# Side-chain swaps in a nanobody against a Nevevirus VRR-NUC protein

The target is a VRR-NUC domain-containing protein from Nevevirus.

Target sequence: MNEAKFQNTVLKPRIKDTFPGCIVMKNDPNIIQGIPDLTVLYQDKYALLEVKKSRTAPHQPNQDYYIEEVQNMGGYARFVYPENIEEVLADMNLWFNK

Starting nanobody, numbered sequentially along the chain: QVQLQESGGGLVQAGGSLRLSCAAAGRTSSIYSMGWFRQAPGKEREFVGTMYWSDGKTYYADSVKGRFIISRDNAKNTVYLQMNSLKPEDTAVYYCAANVRPGGGGRFYDYWGQGTQVTVSS

Modelled complex:
């Protein structure tokens, strides 16, 4: 499954089902190069997600940078792919509902 | 720095129960969440469940929901995985892991134990 298909047919539907009423925004890499693909707004928090087609898909250095920067601010940020989606959704449940 | 050590693995018959322990040491006051993972031979490491450290709230993978229970001992820095109604498919090396911030390192949990073998015979 390619990355766009995973994002649109699996990941986004699962996020909306798990967090009813959330807002999922696609971030524009032309404005901030390396920004994670998705911002999820839910209740009083946010999560940033970099979407990959698989665990072994290549990571660009600037993607790691923004994931780490969000985490250093105290926010939630993760790489997400088909193999870890249950882990990431459980993590996001902990994050959003604490 | 957090150090994690699993124990309690072994051989058990299908339908049986087993309790794993994960002892945490070092800067344990920094723990945000604790998770359990497992890896069967030839398969990728698979999420089992996670627990928020401060209030004990838990979330589980669908494959173990209703059968596995994560708990902690408030007086000890120890997290447990109670595994009930075990199936041969639950055979794996079980790992505990800890995050010290909400999403950990972004790719993986921040700290990992060495693993303990669980074998479920039919």
């Amino acid at each position: 499954m390619n990355e766009a298909k995973f994002q649109n047919t699996v990941l986004k539907p699962r996020i909306k089902d798990t967090f009813p009423g959330c807002i999922v925004m696609k971030n524009d890499p032309n404005i901030i190069q390396g920004i994670p693909d998705l911002t999820v707004l839910y209740q009083d928090k946010y999560a940033l997600l970099e979407v990959k087609k698989s665990r072994t898909a290549p990571h660009q250095p600037n993607q790691d940078y923004y994931i780490e920067e969000v985490q250093n601010m105290g926010g939630y940020a993760r790489f997400v792919y088909p193999e870890n989606i249950e882990e990431v959704l459980a993590d996001m449940n902990l994050w959003f509902n604490k | 720095q957090v150090q994690l050590q699993e124990s309690g693995g072994g051989l058990v018959q299908a339908g049986g129960s087993l309790r794993l322990s994960c002892a945490a040491a070092g800067r344990t006051s920094s723990i945000y969440s604790m998770g359990w993972f497992r890896q069967a031979p030839g398969k990728e490491r698979e999420f089992v469940g996670t627990m928020y450290w401060s209030d004990g709230k838990t979330y589980y993978a669908d494959s173990v929901k209703g059968r596995f229970i994560i708990s902690r001992d408030n007086a000890k820095n120890t997290v447990y995985l109670q595994m009930n109604s075990l199936k041969p498919e639950d055979t794996a090396v079980y790992y505990c892991a800890a995050n010290v911030r909400p999403g950990g390192g972004g790719r993986f949990y921040d700290y990992w134990g060495q693993g303990t073998q669980v074998t479920v015979s039919s």

All structures and binding outcomes here are computed predictions rather than measurements.

## Step 1: Y59T and Y109K

What happens when the starting nanobody, our first template, takes Y59T in CDR2 and Y109K in CDR3? Predicted binding is far weaker, and both swaps are dropped.

In the template, the binder's Tyr59 rests against the target's Ala90, Asn93 and Leu94, while Tyr109 lies against target Glu87 and hydrogen-bonds to Asp91. The variant has no reliable docked position. Threonine may be too short to cover the tyrosine's patch, but the swaps cannot be judged separately.

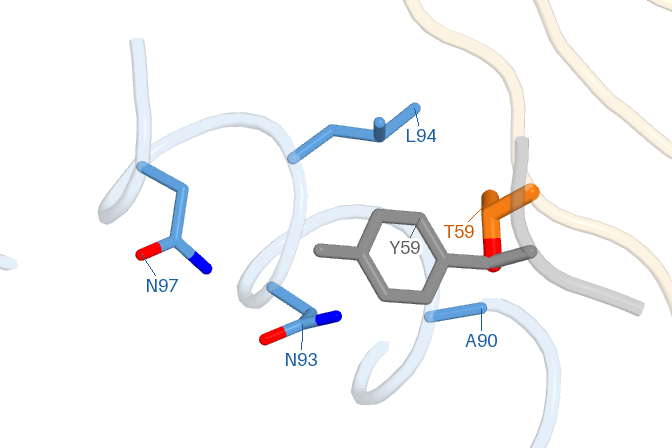
Y59T near target Ala90, Asn93, Leu94 and Asn97, with the old side chain in gray, the new in orange and target residues in blue. Each close-up shows one of several predicted models, with close polar atoms joined by dashes; the discussion ignores those that don't recur across predictions.

## Step 2: Y52E

How does the binder fare with Y52E in CDR2? The swap brings a large predicted loss and is discarded.

Tyr52 lies against Lys98, the last residue of the target chain. Glutamate might seem a natural partner for lysine, yet no convincing complex forms. It may be unable to replace the ring's broad contact, or its charge may be unwelcome here.

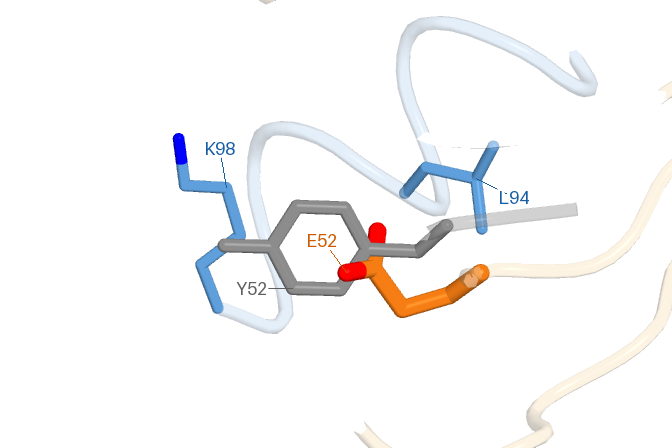
Y52E beside target Leu94 and Lys98.

## Step 3: G106K and Y109I

What do G106K and Y109I do together in CDR3? The modelled interface deteriorates sharply, so the template stands.

The backbone of binder Gly106 hydrogen-bonds to target Arg78 and to the backbone of Phe79, both in a strand. Lysine could disturb that close approach, and isoleucine cannot make Tyr109's hydrogen bond to target Asp91. The variant's placement is too uncertain to show which matters.

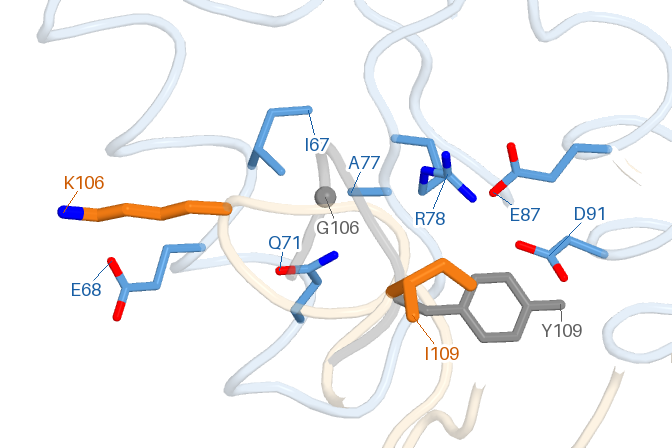
G106K and Y109I laid onto the earlier design's pose, with target residues including Ile67, Gln71, Arg78, Glu87 and Asp91.

## Step 4: R101E

What follows from reversing a CDR3 charge with R101E? The variant is predicted to bind far worse and is set aside.

Arg101 leans on target Gln71, whereas the glutamate version finds no dependable binding position. The helix carrying Gln71 also bears Asp64 and Glu68, so repulsion between acids is a plausible cause.

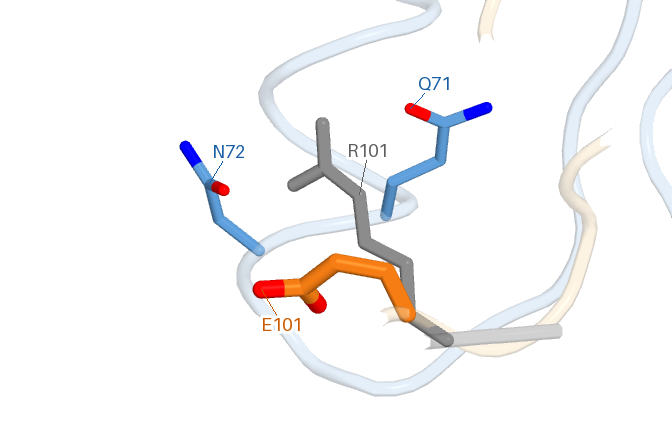
R101E with target Gln71 and Asn72.

## Step 5: Y32I

What is the effect of Y32I in CDR1? It is predicted to be strongly deleterious, and Tyr32 stays.

The tyrosine touches target Lys98, and with isoleucine the binder cannot be placed reliably. A shorter, branched side chain may miss the target or support the neighbouring loops differently. That small contact alone does not explain so large an effect.

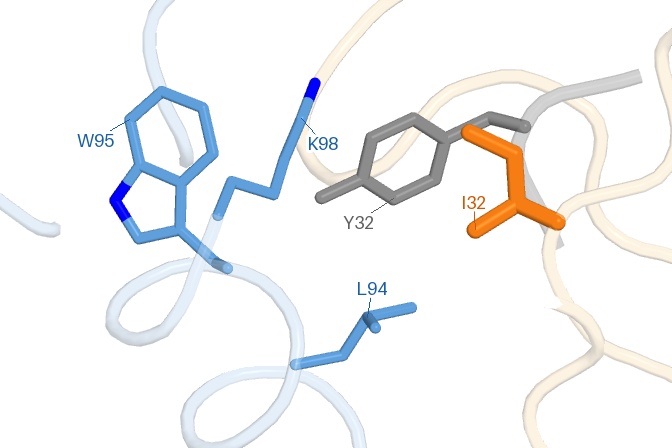
Y32I near target Leu94, Trp95 and Lys98.

## Step 6: R101K and G105L

How does CDR3 respond to R101K with G105L? Predicted binding becomes much weaker, and neither swap is kept.

Arg101 sits against target Gln71, which Gly105 only grazes. The variant gives no trustworthy complex. Lysine keeps the charge but lacks arginine's flat hydrogen-bonding tip, while leucine restricts a flexible run of glycines. Either could be responsible.

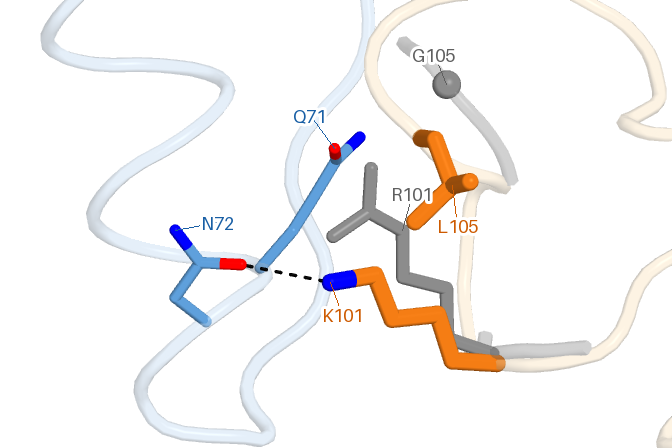
R101K and G105L beside target Gln71 and Asn72.

## Step 7: G106S

What does the small CDR3 swap G106S do on its own? The result is a large predicted loss, leaving the template unchanged.

Gly106 holds target Arg78 and Phe79 through its backbone, and serine leaves the docking unresolved. Serine has the same backbone groups, so the likely problem is lack of room or a loop shape that favors glycine.

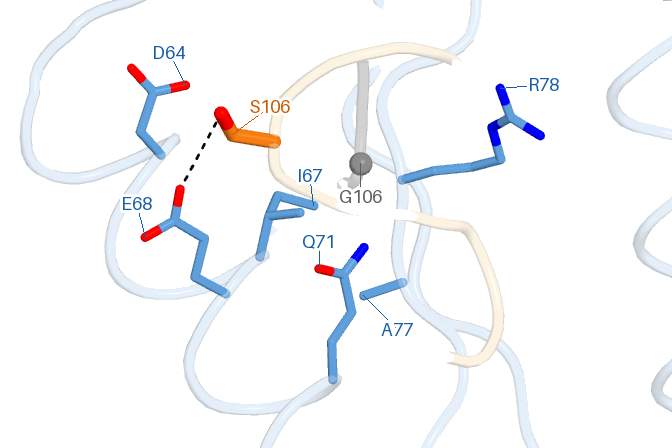
G106S among target Asp64, Ile67, Glu68, Gln71, Ala77 and Arg78.

## Step 8: K57P

What comes of placing proline in CDR2 with K57P? The modelled interface improves, and this variant becomes the template.

Lys57 only brushes target Leu94 and Asn97, and proline just brushes Leu94. The larger changes lie elsewhere. Binder Tyr52 now settles against Leu94 and hydrogen-bonds to its backbone, while Tyr32 loses target Lys98 and Tyr109 loses its bond to Asp91. Proline restricts backbone motion, so it may hold CDR2 in a better shape.

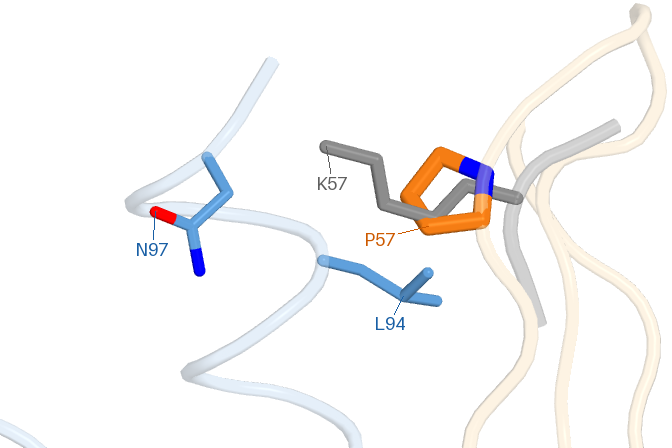
K57P near target Leu94 and Asn97.

## Step 9: G104S

How does the new template take G104S in CDR3? Predicted binding is far weaker, so Gly104 remains.

Serine preserves glycine's backbone hydrogen bond to target Gln71. Binder Tyr32 also regains target Lys98, and Arg101 gains a bond to Asn72. However, Gly106 loses its backbone bond to target Arg78. This suggests a costly shift in the loop, though the contacts only partly explain the size of the loss.

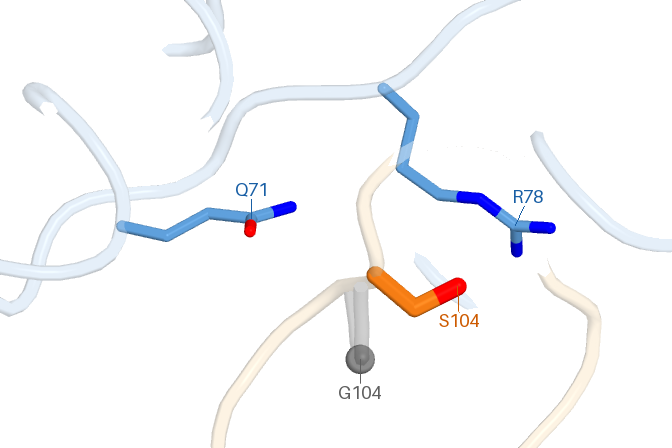
G104S with target Gln71 and Arg78.

## Step 10: G106L

What happens with a hydrophobic side chain in CDR3, through G106L? The variant is predicted to bind worse and is dropped.

Leucine nestles against target Asp64, Ile67 and Glu68, but glycine's backbone bonds to Arg78 and Phe79 disappear. Binder Arg107 lets go of target His59, Arg101 loses a hydrogen bond to Gln71, and binder Arg45 comes close to the similarly charged target Arg55. The new packing apparently cannot repay the disruption.

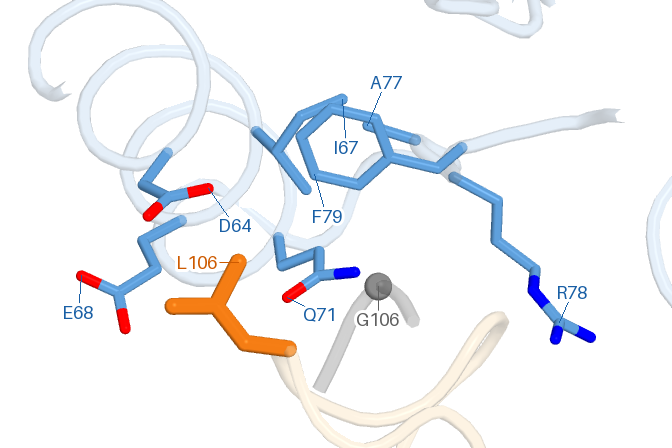
G106L among target residues including Asp64, Ile67, Glu68, Arg78 and Phe79.

## Step 11: Y59R and R101K

What results from pairing Y59R in CDR2 with R101K in CDR3? The pair is predicted to be severely deleterious, and the template is retained.

Binder Tyr59 covers target Ala90, Asn93 and Leu94. In this template, Arg101 forms a salt bridge with target Glu68 and hydrogen-bonds to Gln71. The variant has no credible docked arrangement. Both positions plausibly matter, but neither swap has been tried alone.

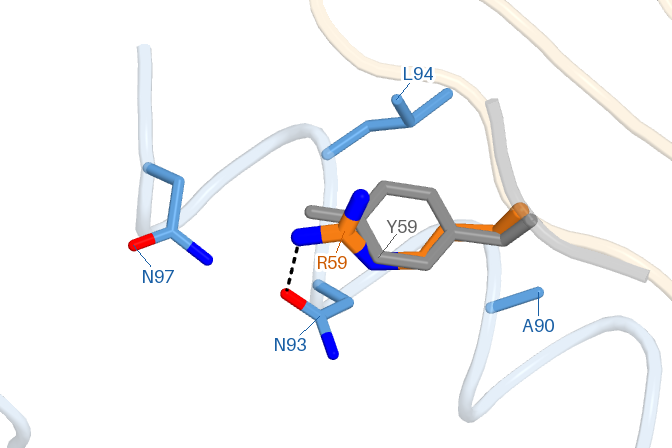
Y59R near target Ala90, Asn93, Leu94 and Asn97.

## Step 12: Y52R

What does Y52R do in CDR2? It yields a predicted gain and joins K57P in the template.

Tyr52 touches target Leu94 and Lys98 and hydrogen-bonds to the Leu94 backbone. Arginine keeps the hold on Leu94 and adds bonds to the backbones of Asn97 and Lys98. Binder Tyr32 also gains a bond to the Leu94 backbone.

The end of a helix exposes carbonyl oxygens, which suit a positive hydrogen-bond donor. That would also explain the predicted loss with glutamate in step 2, although that template lacked Pro57.

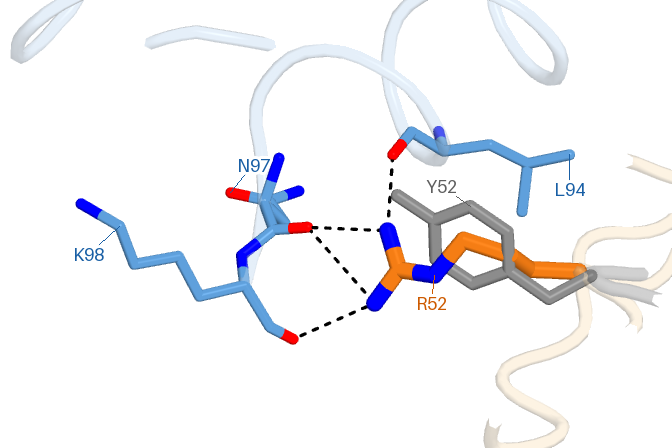
Y52R beside target Leu94, Asn97 and Lys98.

## Step 13: M34V

What difference does M34V make in CDR1? It is predicted to be neutral and is not carried forward.

Neither methionine nor valine keeps in contact with the target. This position usually faces a nanobody's core, where the smaller hydrophobic residue seems to be tolerated.

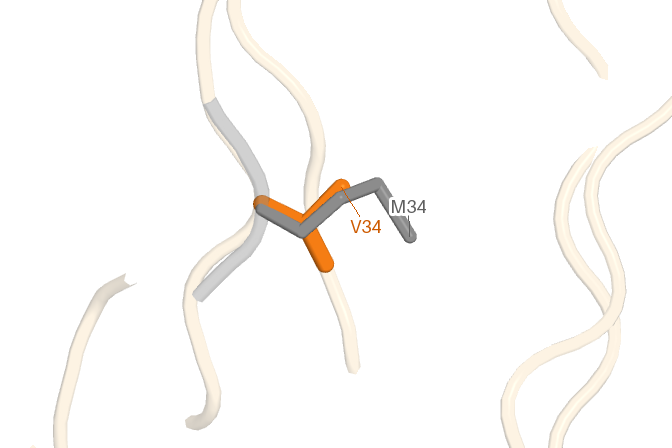
M34V, with no target residue close enough to draw.

## Step 14: Y109S

How does the binder fare with Y109S in CDR3? Predicted binding is about the same, and the template keeps Tyr109.

The tyrosine lies against target Glu87, which serine hardly reaches, and binder Arg101 loses its hydrogen bond to Gln71. The ring seems to contribute little in this template. This hints that the partner swaps drove the losses in steps 1 and 3, although Tyr109 still bonded to target Asp91 in that earlier template.

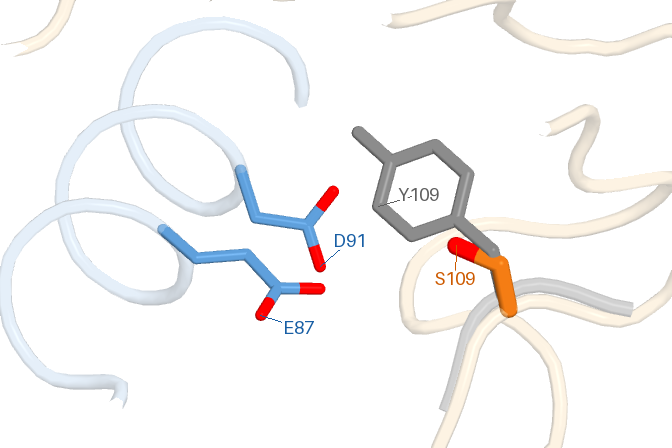
Y109S near target Glu87 and Asp91.

## Step 15: G106D

What is the effect of an acid in CDR3, through G106D? The modelled interface deteriorates, so Gly106 stays.

Aspartate makes no lasting target contact. Glycine's backbone bonds to target Arg78 and Phe79 are gone, and binder Arg107 slips off Phe79. Since small, hydrophobic and acidic replacements all bring predicted losses, the position probably needs glycine's compactness or backbone freedom.

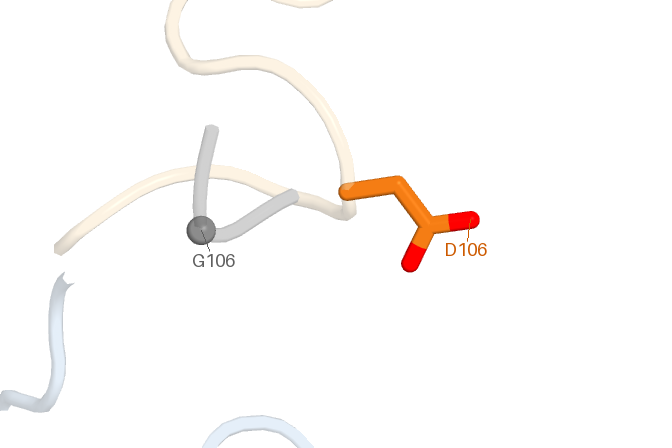
G106D with the old binder laid onto the new pose and no target residue close enough to draw.

## Step 16: M51L

What does M51L change in CDR2? The modelled interface is essentially unchanged, and the swap is left out.

Methionine and leucine both only skim target Leu94. Exchanging similar hydrophobic residues at so marginal a contact probably gives the target little to distinguish.

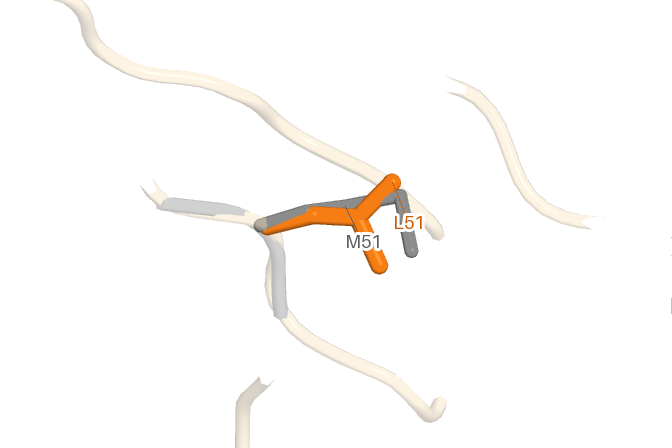
M51L, with no target residue near enough to show.

## Step 17: F108E and Y109R

What happens when CDR3 takes F108E and Y109R together? The variant is predicted to bind better and becomes the template.

Phe108 only grazes target Arg78 and Tyr81, whereas glutamate forms a salt bridge with target Arg55. Arg109 keeps the tyrosine's contact with target Glu87 and adds salt bridges to Glu87 and Asp91, despite lying near the positive Arg78.

Elsewhere, binder Arg101 trades its hydrogen bond to target Gln71 for one to Asn72, Gly103 bonds to Gln71 through its backbone, and Tyr32 loses its bond to Leu94. Better charge matching probably explains the predicted gain, but neither swap can be credited alone.

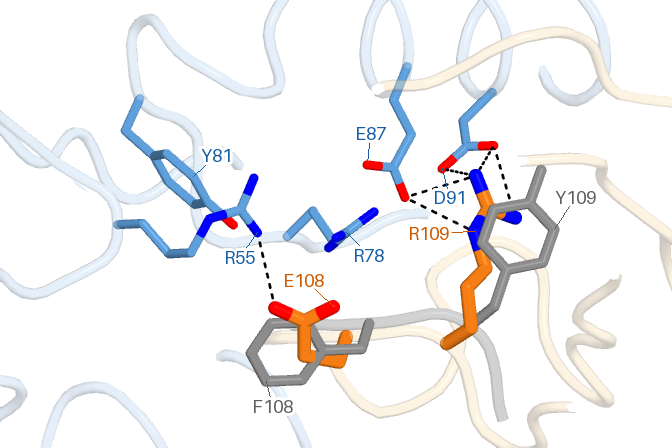
F108E and Y109R with target Arg55, Arg78, Tyr81, Glu87 and Asp91.

## The resulting design

The best design carries Y52R, K57P, F108E and Y109R. It is predicted to bind far better than the starting nanobody, with a confidently modelled interface.

Final sequence: QVQLQESGGGLVQAGGSLRLSCAAAGRTSSIYSMGWFRQAPGKEREFVGTMRWSDGPTYYADSVKGRFIISRDNAKNTVYLQMNSLKPEDTAVYYCAANVRPGGGGRERDYWGQGTQVTVSS

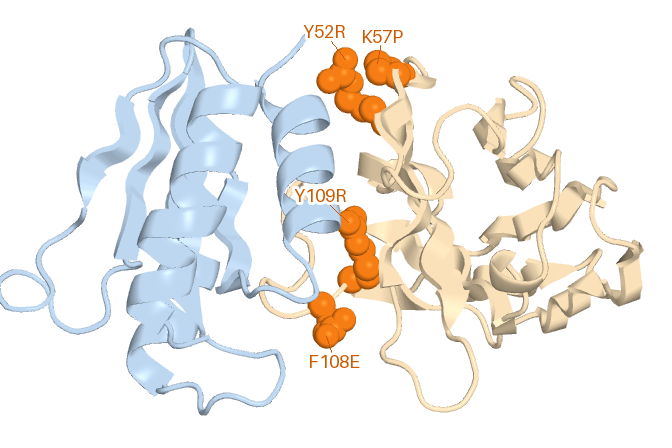
The whole final complex, with the target in pale blue, the binder in pale orange and side chains that differ from the start as orange spheres.

## What this target wants from a binder

The predictions favor a glycine-rich CDR3, with Gly103 and Gly104 bonding to target Gln71, and Gly106 to Arg78 and Phe79. Around these, they favor matched charges: binder Arg101 with target Glu68, Arg107 with Asp64, Glu44 and Glu108 with Arg55, and Arg109 with Glu87 and Asp91.

Along the target's last helix, the modelled interface relies on packing by binder Phe37, Phe47, Thr50 and Tyr59, with Pro102 against target Tyr76 and Trp95. The predictions favor arginine at binder position 52, bonding to the backbone at the target's end, and proline at 57, probably for loop shape.

They argue against replacing binder Gly104 or Gly106, putting glutamate at 52 or 101, or putting isoleucine at 32. Keeping Tyr59 is prudent, though it was only changed in pairs. The conservative swaps at 34 and 51 offer no predicted benefit.